Researcher: A phenylalanine sits on a strand of the target, DNA polymerase III subunit beta from Clostridium botulinum, and a 67-residue minibinder is designed to cover it.

The target sequence is MKFIISRKDLLNRLNGISEAITNSSSEALLKDIVIVAGYNTLYLMGKYLDFKITLQTNCEVLEVGTILVESEIFKNIIEDIDDDYITVKSFDHNCINISSINSNLNIFTKNITTYL

The starting binder is MSEDIVYAYLVTADGDRVRMSIKDPDLMDRALARLVAAFRRAYGPDVKVFQTDDEEEMERIARRYAR

A model of the two together, with the target as the first chain:
């Protein structure tokens, strides 16, 4: 999986999903997010109990695929990047690289089968 | 046994499409209000919103905007 997206646009969409879920109750929290890179499309999927949300947006996708990440870790990393665009790519079956002009870092993904 | 599933679909001016489902219409209303407000702040007022408790109607709406 590999895609390129505006940092601000990705954050706005992640925050929107998180706000939708956390307003269902004061105890609700978006833990994990599924990211699906399709052809020129990115799908962001979150849930809490019986609440499900899927956001579809246009995105430059270089390689299709699916990952599962902790939403807070992913958001916090992207918030700290000081560049307009980021590249996200998977490697080693359990990692993603997040890179930009001035940033390059890796985080672990979760096994998608744990999301079942 | 799925009792009172409600659905929502949003289309933004930027071409985003959002699908939501939940078993509680009051929770849907709160979640939808926050998401719509967030997108209107970020991307402007042209956010189309659809709500239904009929899964077939939800799929018709989604197909209408899939193109």
């Amino acid at each position: 999986m590999k895609f390129i997206i505006s940092r601000k646009d990705l954050l706005n969409r992640l925050n929107g999903i998180s706000e939708a879920i956390t307003n269902s109750s004061s105890e609700a929290l978006l833990k994990d997010i599924v990211i699906v890179a399709g052809y020129n499309t990115l799908y962001l999927m979150g849930k809490y109990l019986d609440f499900k949300i899927t956001l579809q947006t246009n995105c430059e996708v270089l390689e299709v695929g699916t990952i599962l990440v902790e939403s807070e870790i992913f958001k916090n990393i992207i918030e700290d990047i000081d560049d307009d665009y980021i590249t996200v790519k998977s490697f080693d079956h359990n990692c993603i690289n997040i890179s930009s002009i001035n940033s390059n870092l890796n985080i672990f993904t979760k096994n998608i089968t744990t999301y079942l | 046994m799925s009792e009172d599933i409600v659905y929502a679909y949003l289309v933004t001016a930027d071409g985003d499409r959002v699908r939501m489902s939940i078993k509680d219409p009051d929770l849907m209303d709160r979640a939808l209000a926050r998401l719509v407000a967030a997108f209107r702040r970020a991307y402007g007022p042209d956010v189309k919103v659809f709500q239904t408790d009929d899964e077939e109607e939800m799929e018709r709406i989604a197909r209408r905007y899939a193109r």

How do they meet?

Modeller: Every structure and outcome here is a prediction, with no binding measured. That phenylalanine is target F51. The binder's second strand pairs with target K52, T54 and Q56 through backbone hydrogen bonds. Its first helix lies over target F51, L55 and the helical stretch from N12 to A20. Each mutant is compared with the reference, the best binder so far.

Researcher: If V18S, L27S and A42Q go into the binder, is the complex more or less stable?

Modeller: Much less stable, by prediction, with no reliable pose. In the reference, binder V18 rests on target I53 and L55, L27 meets target S24, and A42 grazes target N12. Small, polar serines probably strip away useful hydrophobic surface, but the mutations can't be judged separately.

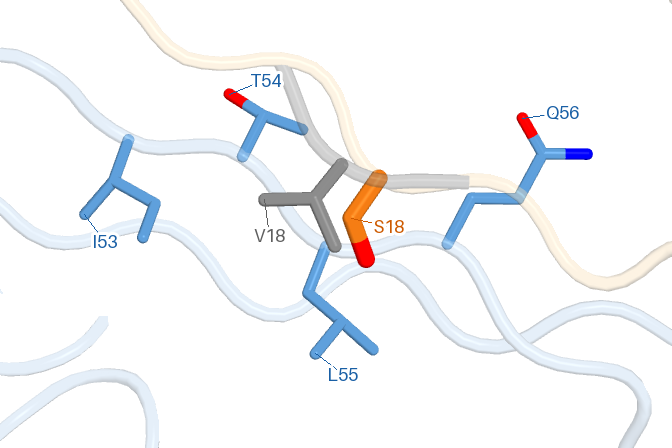
V18S, laid onto the earlier design's pose, with the old side chain gray, the new one orange, and target I53, T54, L55 and Q56 blue. Throughout, dashed lines are the polar contacts of just the one model drawn; the description keeps to bonds found in a majority of the models.

Researcher: Could I22T give the binder a tighter hold?

Modeller: Yes, a far tighter predicted hold. The isoleucine lies against target D50 and F51. Threonine keeps the F51 contact and hydrogen bonds to D50, while binder L27 now reaches F51 too. A branched side chain with a hydroxyl seems to suit this border between a ring and an acid. This mutant becomes the reference.

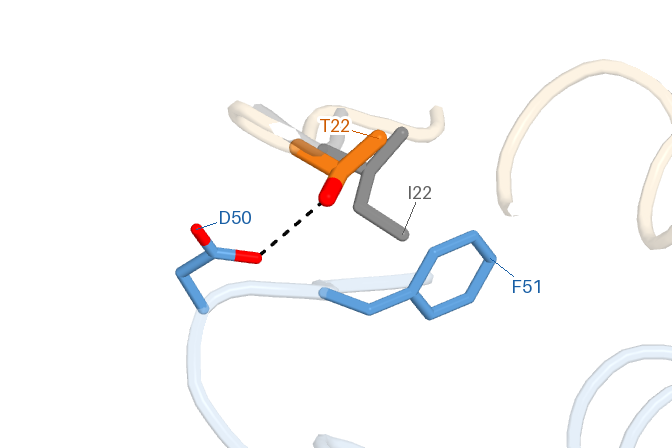
I22T with target D50 and F51.

Researcher: Tell me whether A42V affects binding.

Modeller: It doesn't appear to in the prediction. Alanine and valine both rest on target N12, so the extra carbons find no new partner. A42 stays.

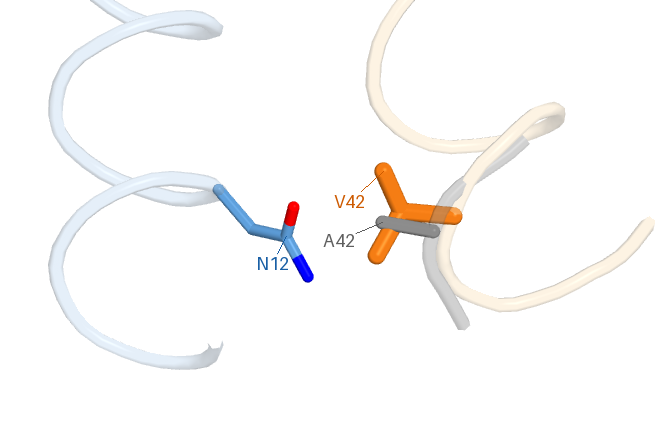
A42V with target N12.

Researcher: With L10V, S21T and L27F, how does the binder fare against the reference?

Modeller: Better, the prediction says, and all three carry forward. Binder position 10 has no lasting target contact, and position 21 keeps its backbone bond to target K52. At 27, leucine meets only target F51, whereas phenylalanine also reaches A28 and Y48. Binder R34 gains a bond to target E19's backbone as R41 loses its salt bridge to E19. A ring among the target's aromatics is a plausible cause, though it isn't isolated.

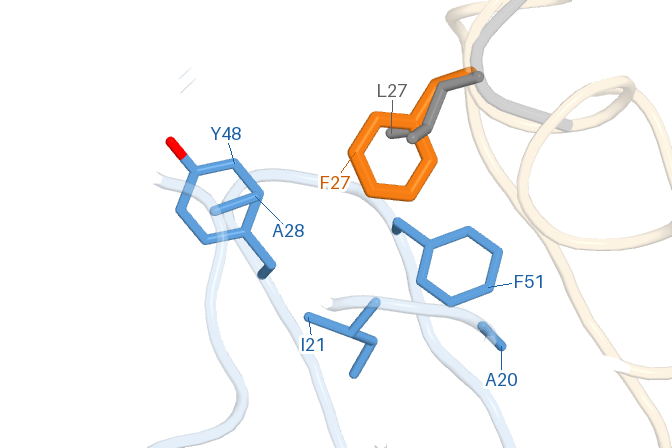
L27F with target A20, I21, A28, Y48 and F51.

Researcher: Do R17Q, A31F and A38D make the complex more or less stable?

Modeller: Less stable, as modelled, so they are dropped. Binder position 17 keeps its backbone bond to target Q56. F31 adds target I21, I53 and S24 to the alanine's contacts with A20 and F51. But D38 puts a negative charge beside target E19, where alanine sits comfortably, and binder R34 loses its packing and backbone bond there. Repulsion may be responsible, or the ring may crowd the interface.

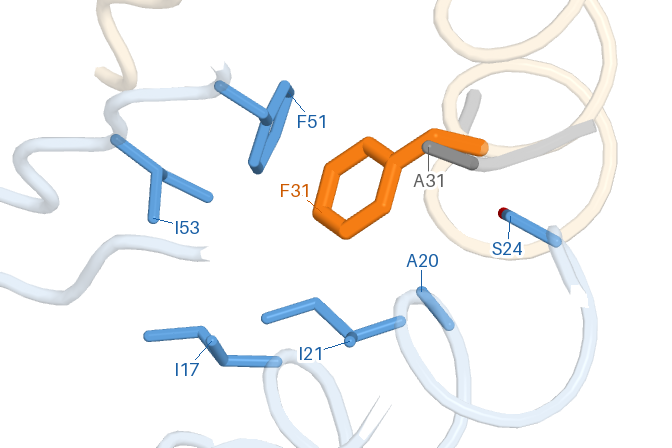
A31F with target I17, A20, I21, S24, F51 and I53.

Researcher: Could R19Y, R30L and Y43F tighten the hold?

Modeller: No, the predicted hold stays similar, and the reference stands. Binder position 19 keeps its backbone bond to target T54. L30 rests on target S24, giving up arginine's bond to the target T22 backbone. F43 loses tyrosine's hydrogen bond to target R13 but lies against N12 and R13. Those lost bonds look dispensable, or are compensated.

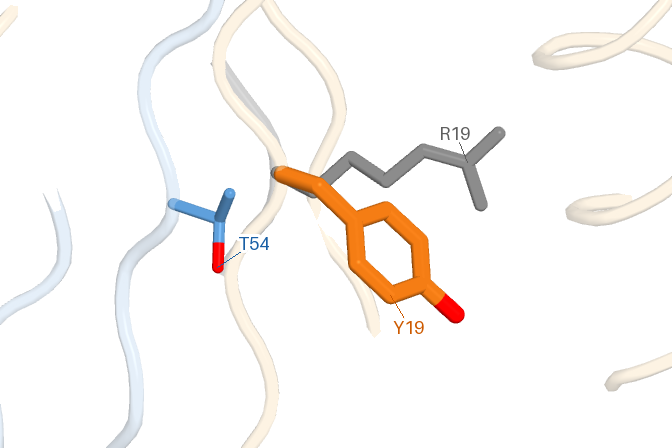
R19Y with target T54.

Researcher: Tell me whether A33E and L35F affect binding.

Modeller: They don't appear to, computationally, and neither is kept. Binder position 33 stays clear of the target. L35 touches target G16, and phenylalanine extends to I53 and L55. Meanwhile, binder F39 loses target L55 and R34 loses its bond to target E19's backbone, so gains and losses may cancel.

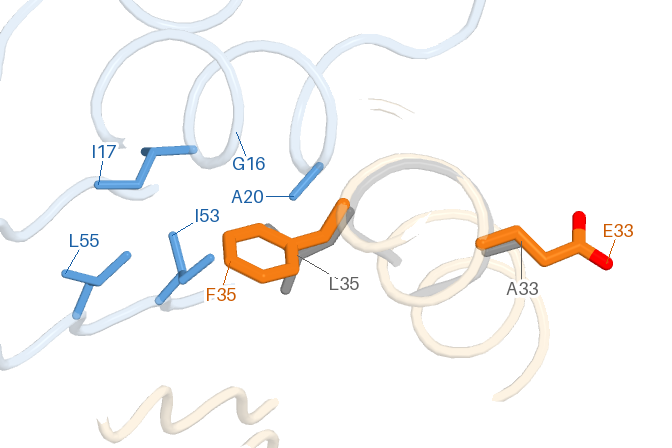
L35F and A33E, with target G16, I17, A20, I53 and L55.

Researcher: How does a binder with G15R and R34K compare with the reference?

Modeller: Likely on par in predicted binding, so the reference holds. Binder R15, like the glycine, only brushes the target near Q56. K34 still leans on target E19, but trades arginine's salt bridge and backbone bond there for a hydrogen bond to target S24. Binder R41 picks up a salt bridge to E19, perhaps compensating.

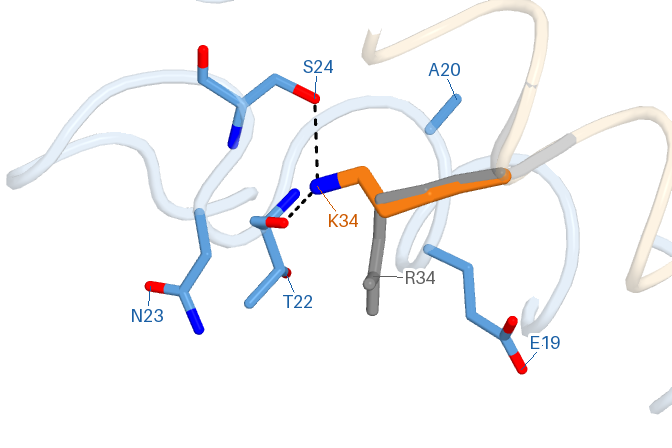
R34K with target E19, A20, T22, N23 and S24.

Researcher: With R17M and F27E, is the complex more or less stable?

Modeller: The prediction is less stable, and both are discarded. Binder M17 keeps the backbone bond to target Q56 and also packs against it. E27 retains target F51, but loses the ring's contacts with A28 and Y48 and brings its charge near D50. An acid in a hydrophobic patch, beside another acid, is the likelier cause.

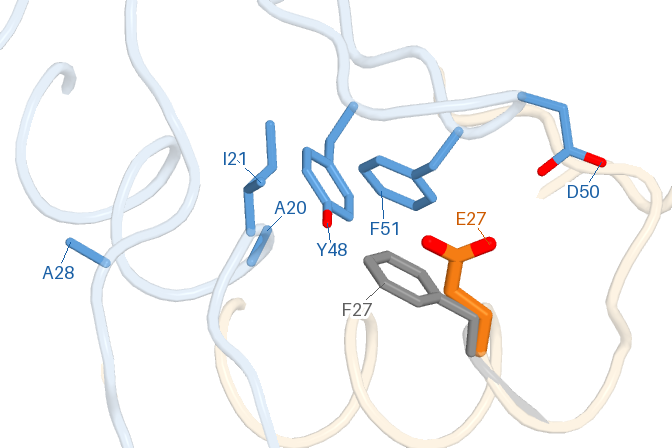
F27E with target A20, I21, A28, Y48, D50 and F51.

Researcher: Could D4P, D29R and R40K give a tighter hold?

Modeller: No, the computed hold is similar. None of these binder positions, in a loop and the first helix, makes lasting contact with the target before or after, which probably explains why even a charge reversal passes unnoticed. The reference is unchanged.

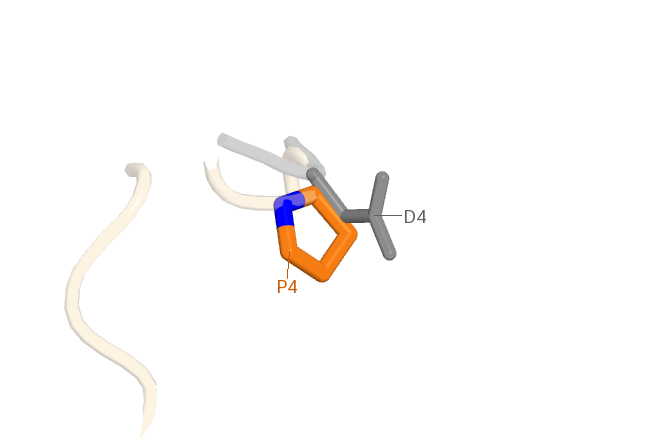
D4P, with no target residue close enough to be drawn.

Researcher: Tell me whether M20F, R30Q and R34H affect binding.

Modeller: They seem to: predicted binding weakens sharply, so none stays. Binder F20 meets target F51 and I53, as methionine does. Q30 shifts from target T22 and N23 to S24, and H34 leaves target E19 for N23 and S24. Earlier mutants tolerate losing either arginine, so I suspect the rigid ring fits less well than flexible methionine. Losing both arginines together could also matter.

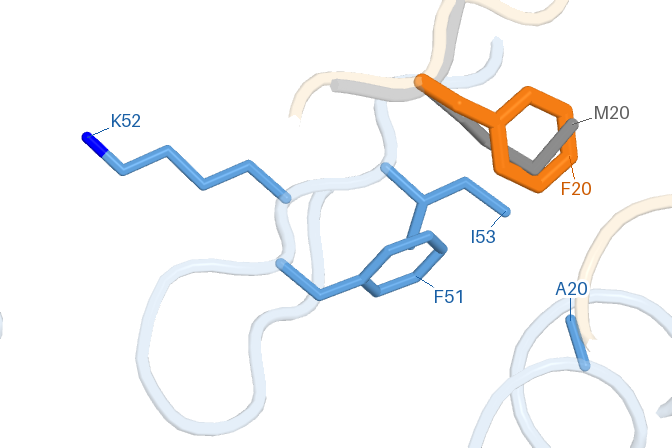
M20F with target A20, F51, K52 and I53.

Researcher: How does R19Q fare against the reference?

Modeller: It is expected to bind on par, and R19 stays. Glutamine keeps the backbone bond to target T54, just as arginine and tyrosine do. This strand position seems to work through its main chain, leaving the side chain fairly free.

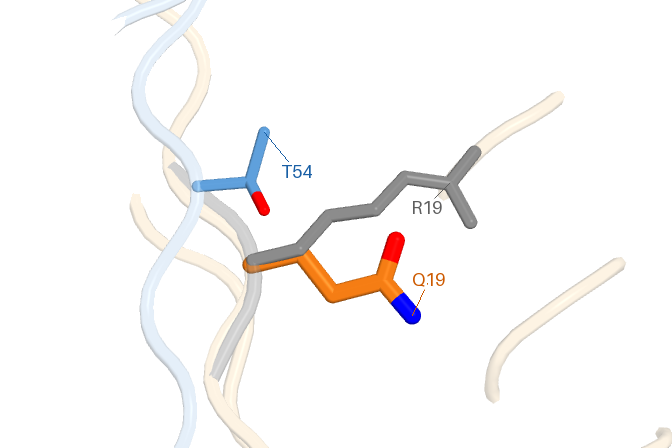
R19Q with target T54.

Researcher: If E3G and L35F go in, is the complex more or less stable?

Modeller: More stable in the model, making this the new reference. Binder position 3, in a loop, has no lasting target contact. F35 spreads from leucine's contact with target G16 to A20, I53 and L55. Binder D14 gains a salt bridge to target R13, and D16 settles against target L55 and T57. The ring plausibly fills the space between the target's helix and strand, where glycine leaves room. Yet L35F gives no gain alongside A33E, so it can't take sole credit.

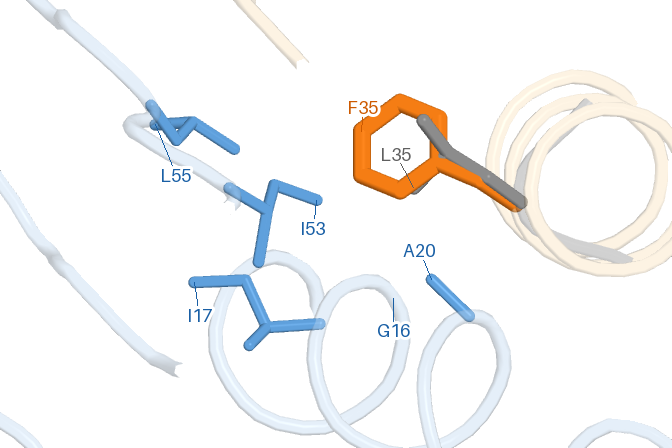
L35F with target G16, I17, A20, I53 and L55.

Researcher: Could F27S and A42Y tighten the hold?

Modeller: No, the predicted hold is far looser, and both are rejected. Binder F27 now covers target I21, N23, A28, Y48 and F51, whereas serine only skims N23 and S24. Y42 stays on target N12, like alanine, while binder D16 and F39 lose target L55. Emptying the patch around F51 probably hurts, though the bulky tyrosine may contribute.

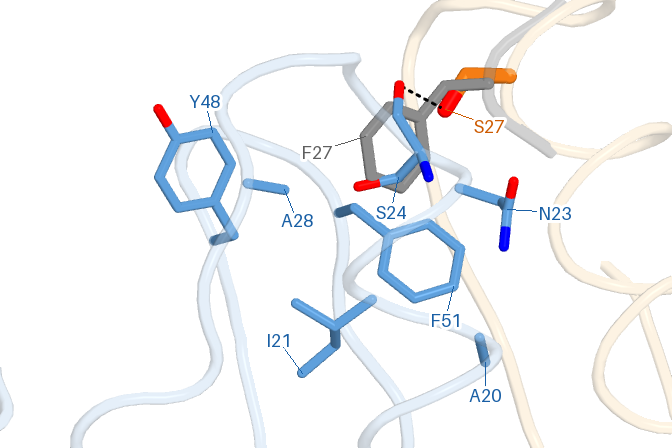
F27S with target A20, I21, N23, S24, A28, Y48 and F51.

Researcher: Tell me whether T21E, D26E and F27L affect binding.

Modeller: They don't appear to in the model, so the reference remains. Binder E21 keeps the backbone bond to target K52 and adds packing against it, while position 26 stays out of contact. L27 retains only target F51 from the ring's broad footprint. Either the K52 contact offsets that loss, or a sizeable hydrophobic side chain at 27 is enough.

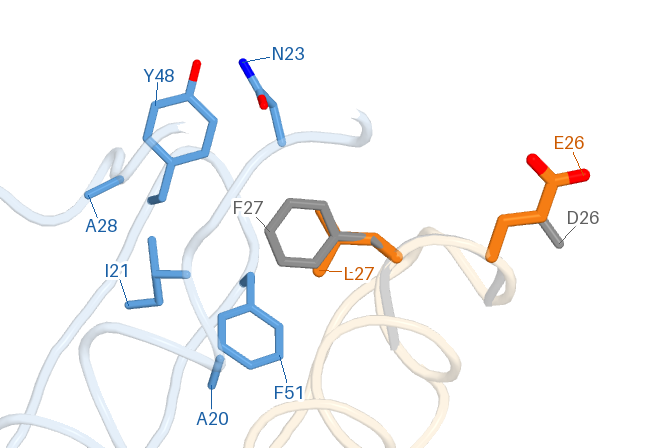
F27L and D26E, with target A20, I21, N23, A28, Y48 and F51.

Researcher: With R34V, how does the binder fare against the reference?

Modeller: Likely on par, by prediction, and R34 stays. Valine gives up the salt bridge and backbone bond to target E19, but still rests on E19 and N23 and adds A20. With this mutation isolated, the salt bridge looks replaceable by nonpolar packing.

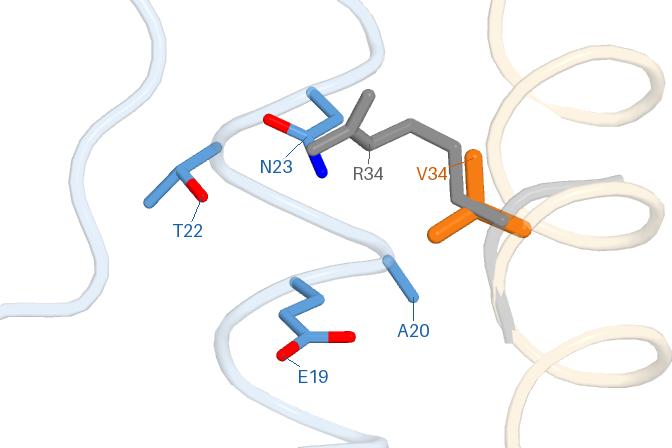
R34V with target E19, A20, T22 and N23.

Researcher: Do D16L, A31L and A38L leave the complex more or less stable?

Modeller: Far less stable, as computed, so none is kept. Binder L16 still touches target R13 and L55, but loses aspartate's salt bridge to R13 and hydrogen bond to T57. L31 meets the same target A20 and F51 as alanine, while binder F27 loses target I21 and Y48. L38 moves from target E19 to N15. Lost polar pairing and crowding along the helix are both plausible causes.

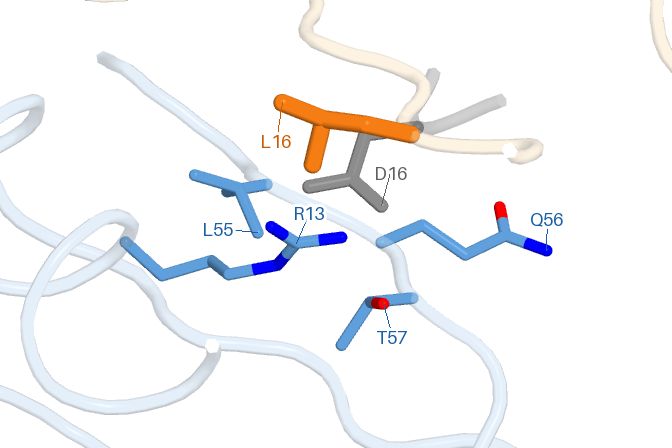
D16L with target R13, L55, Q56 and T57.

Researcher: Which design is best overall?

Modeller: The one carrying E3G, L10V, S21T, I22T, L27F and L35F. It is predicted to bind far better than the start, with a confidently modelled interface.

Its sequence is MSGDIVYAYVVTADGDRVRMTTKDPDFMDRALARFVAAFRRAYGPDVKVFQTDDEEEMERIARRYAR

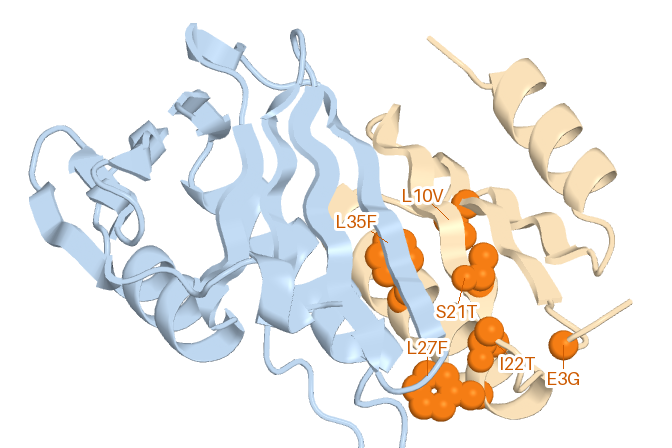
The final complex, with the target pale blue, the binder pale orange, and side chains that differ from the start as orange spheres.

Researcher: So what does this target want from a binder?

Modeller: The predictions favor a strand whose positions 17, 19 and 21 pair through the backbone with target Q56, T54 and K52, with some freedom of side chain. Between them, binder V18 and M20 provide hydrophobic cover for target F51, I53 and L55. Threonine at binder 22, bonding to target D50 while touching F51, is the clearest single gain. At the strand's other end, binder D16 pairs with target R13 and T57.

On the helix, they favor phenylalanine or leucine at binder 27 against target F51, possibly phenylalanine at 35 over target G16, and alanine at 31 and 38. Position 34 accepts arginine, lysine or valine.

They disfavor acids near target E19 or D50, serine at binder 18 or 27, a ring at 20, leucine at 16, and larger residues at 31 or 38. Each warning comes from combined mutations, so it remains an inference.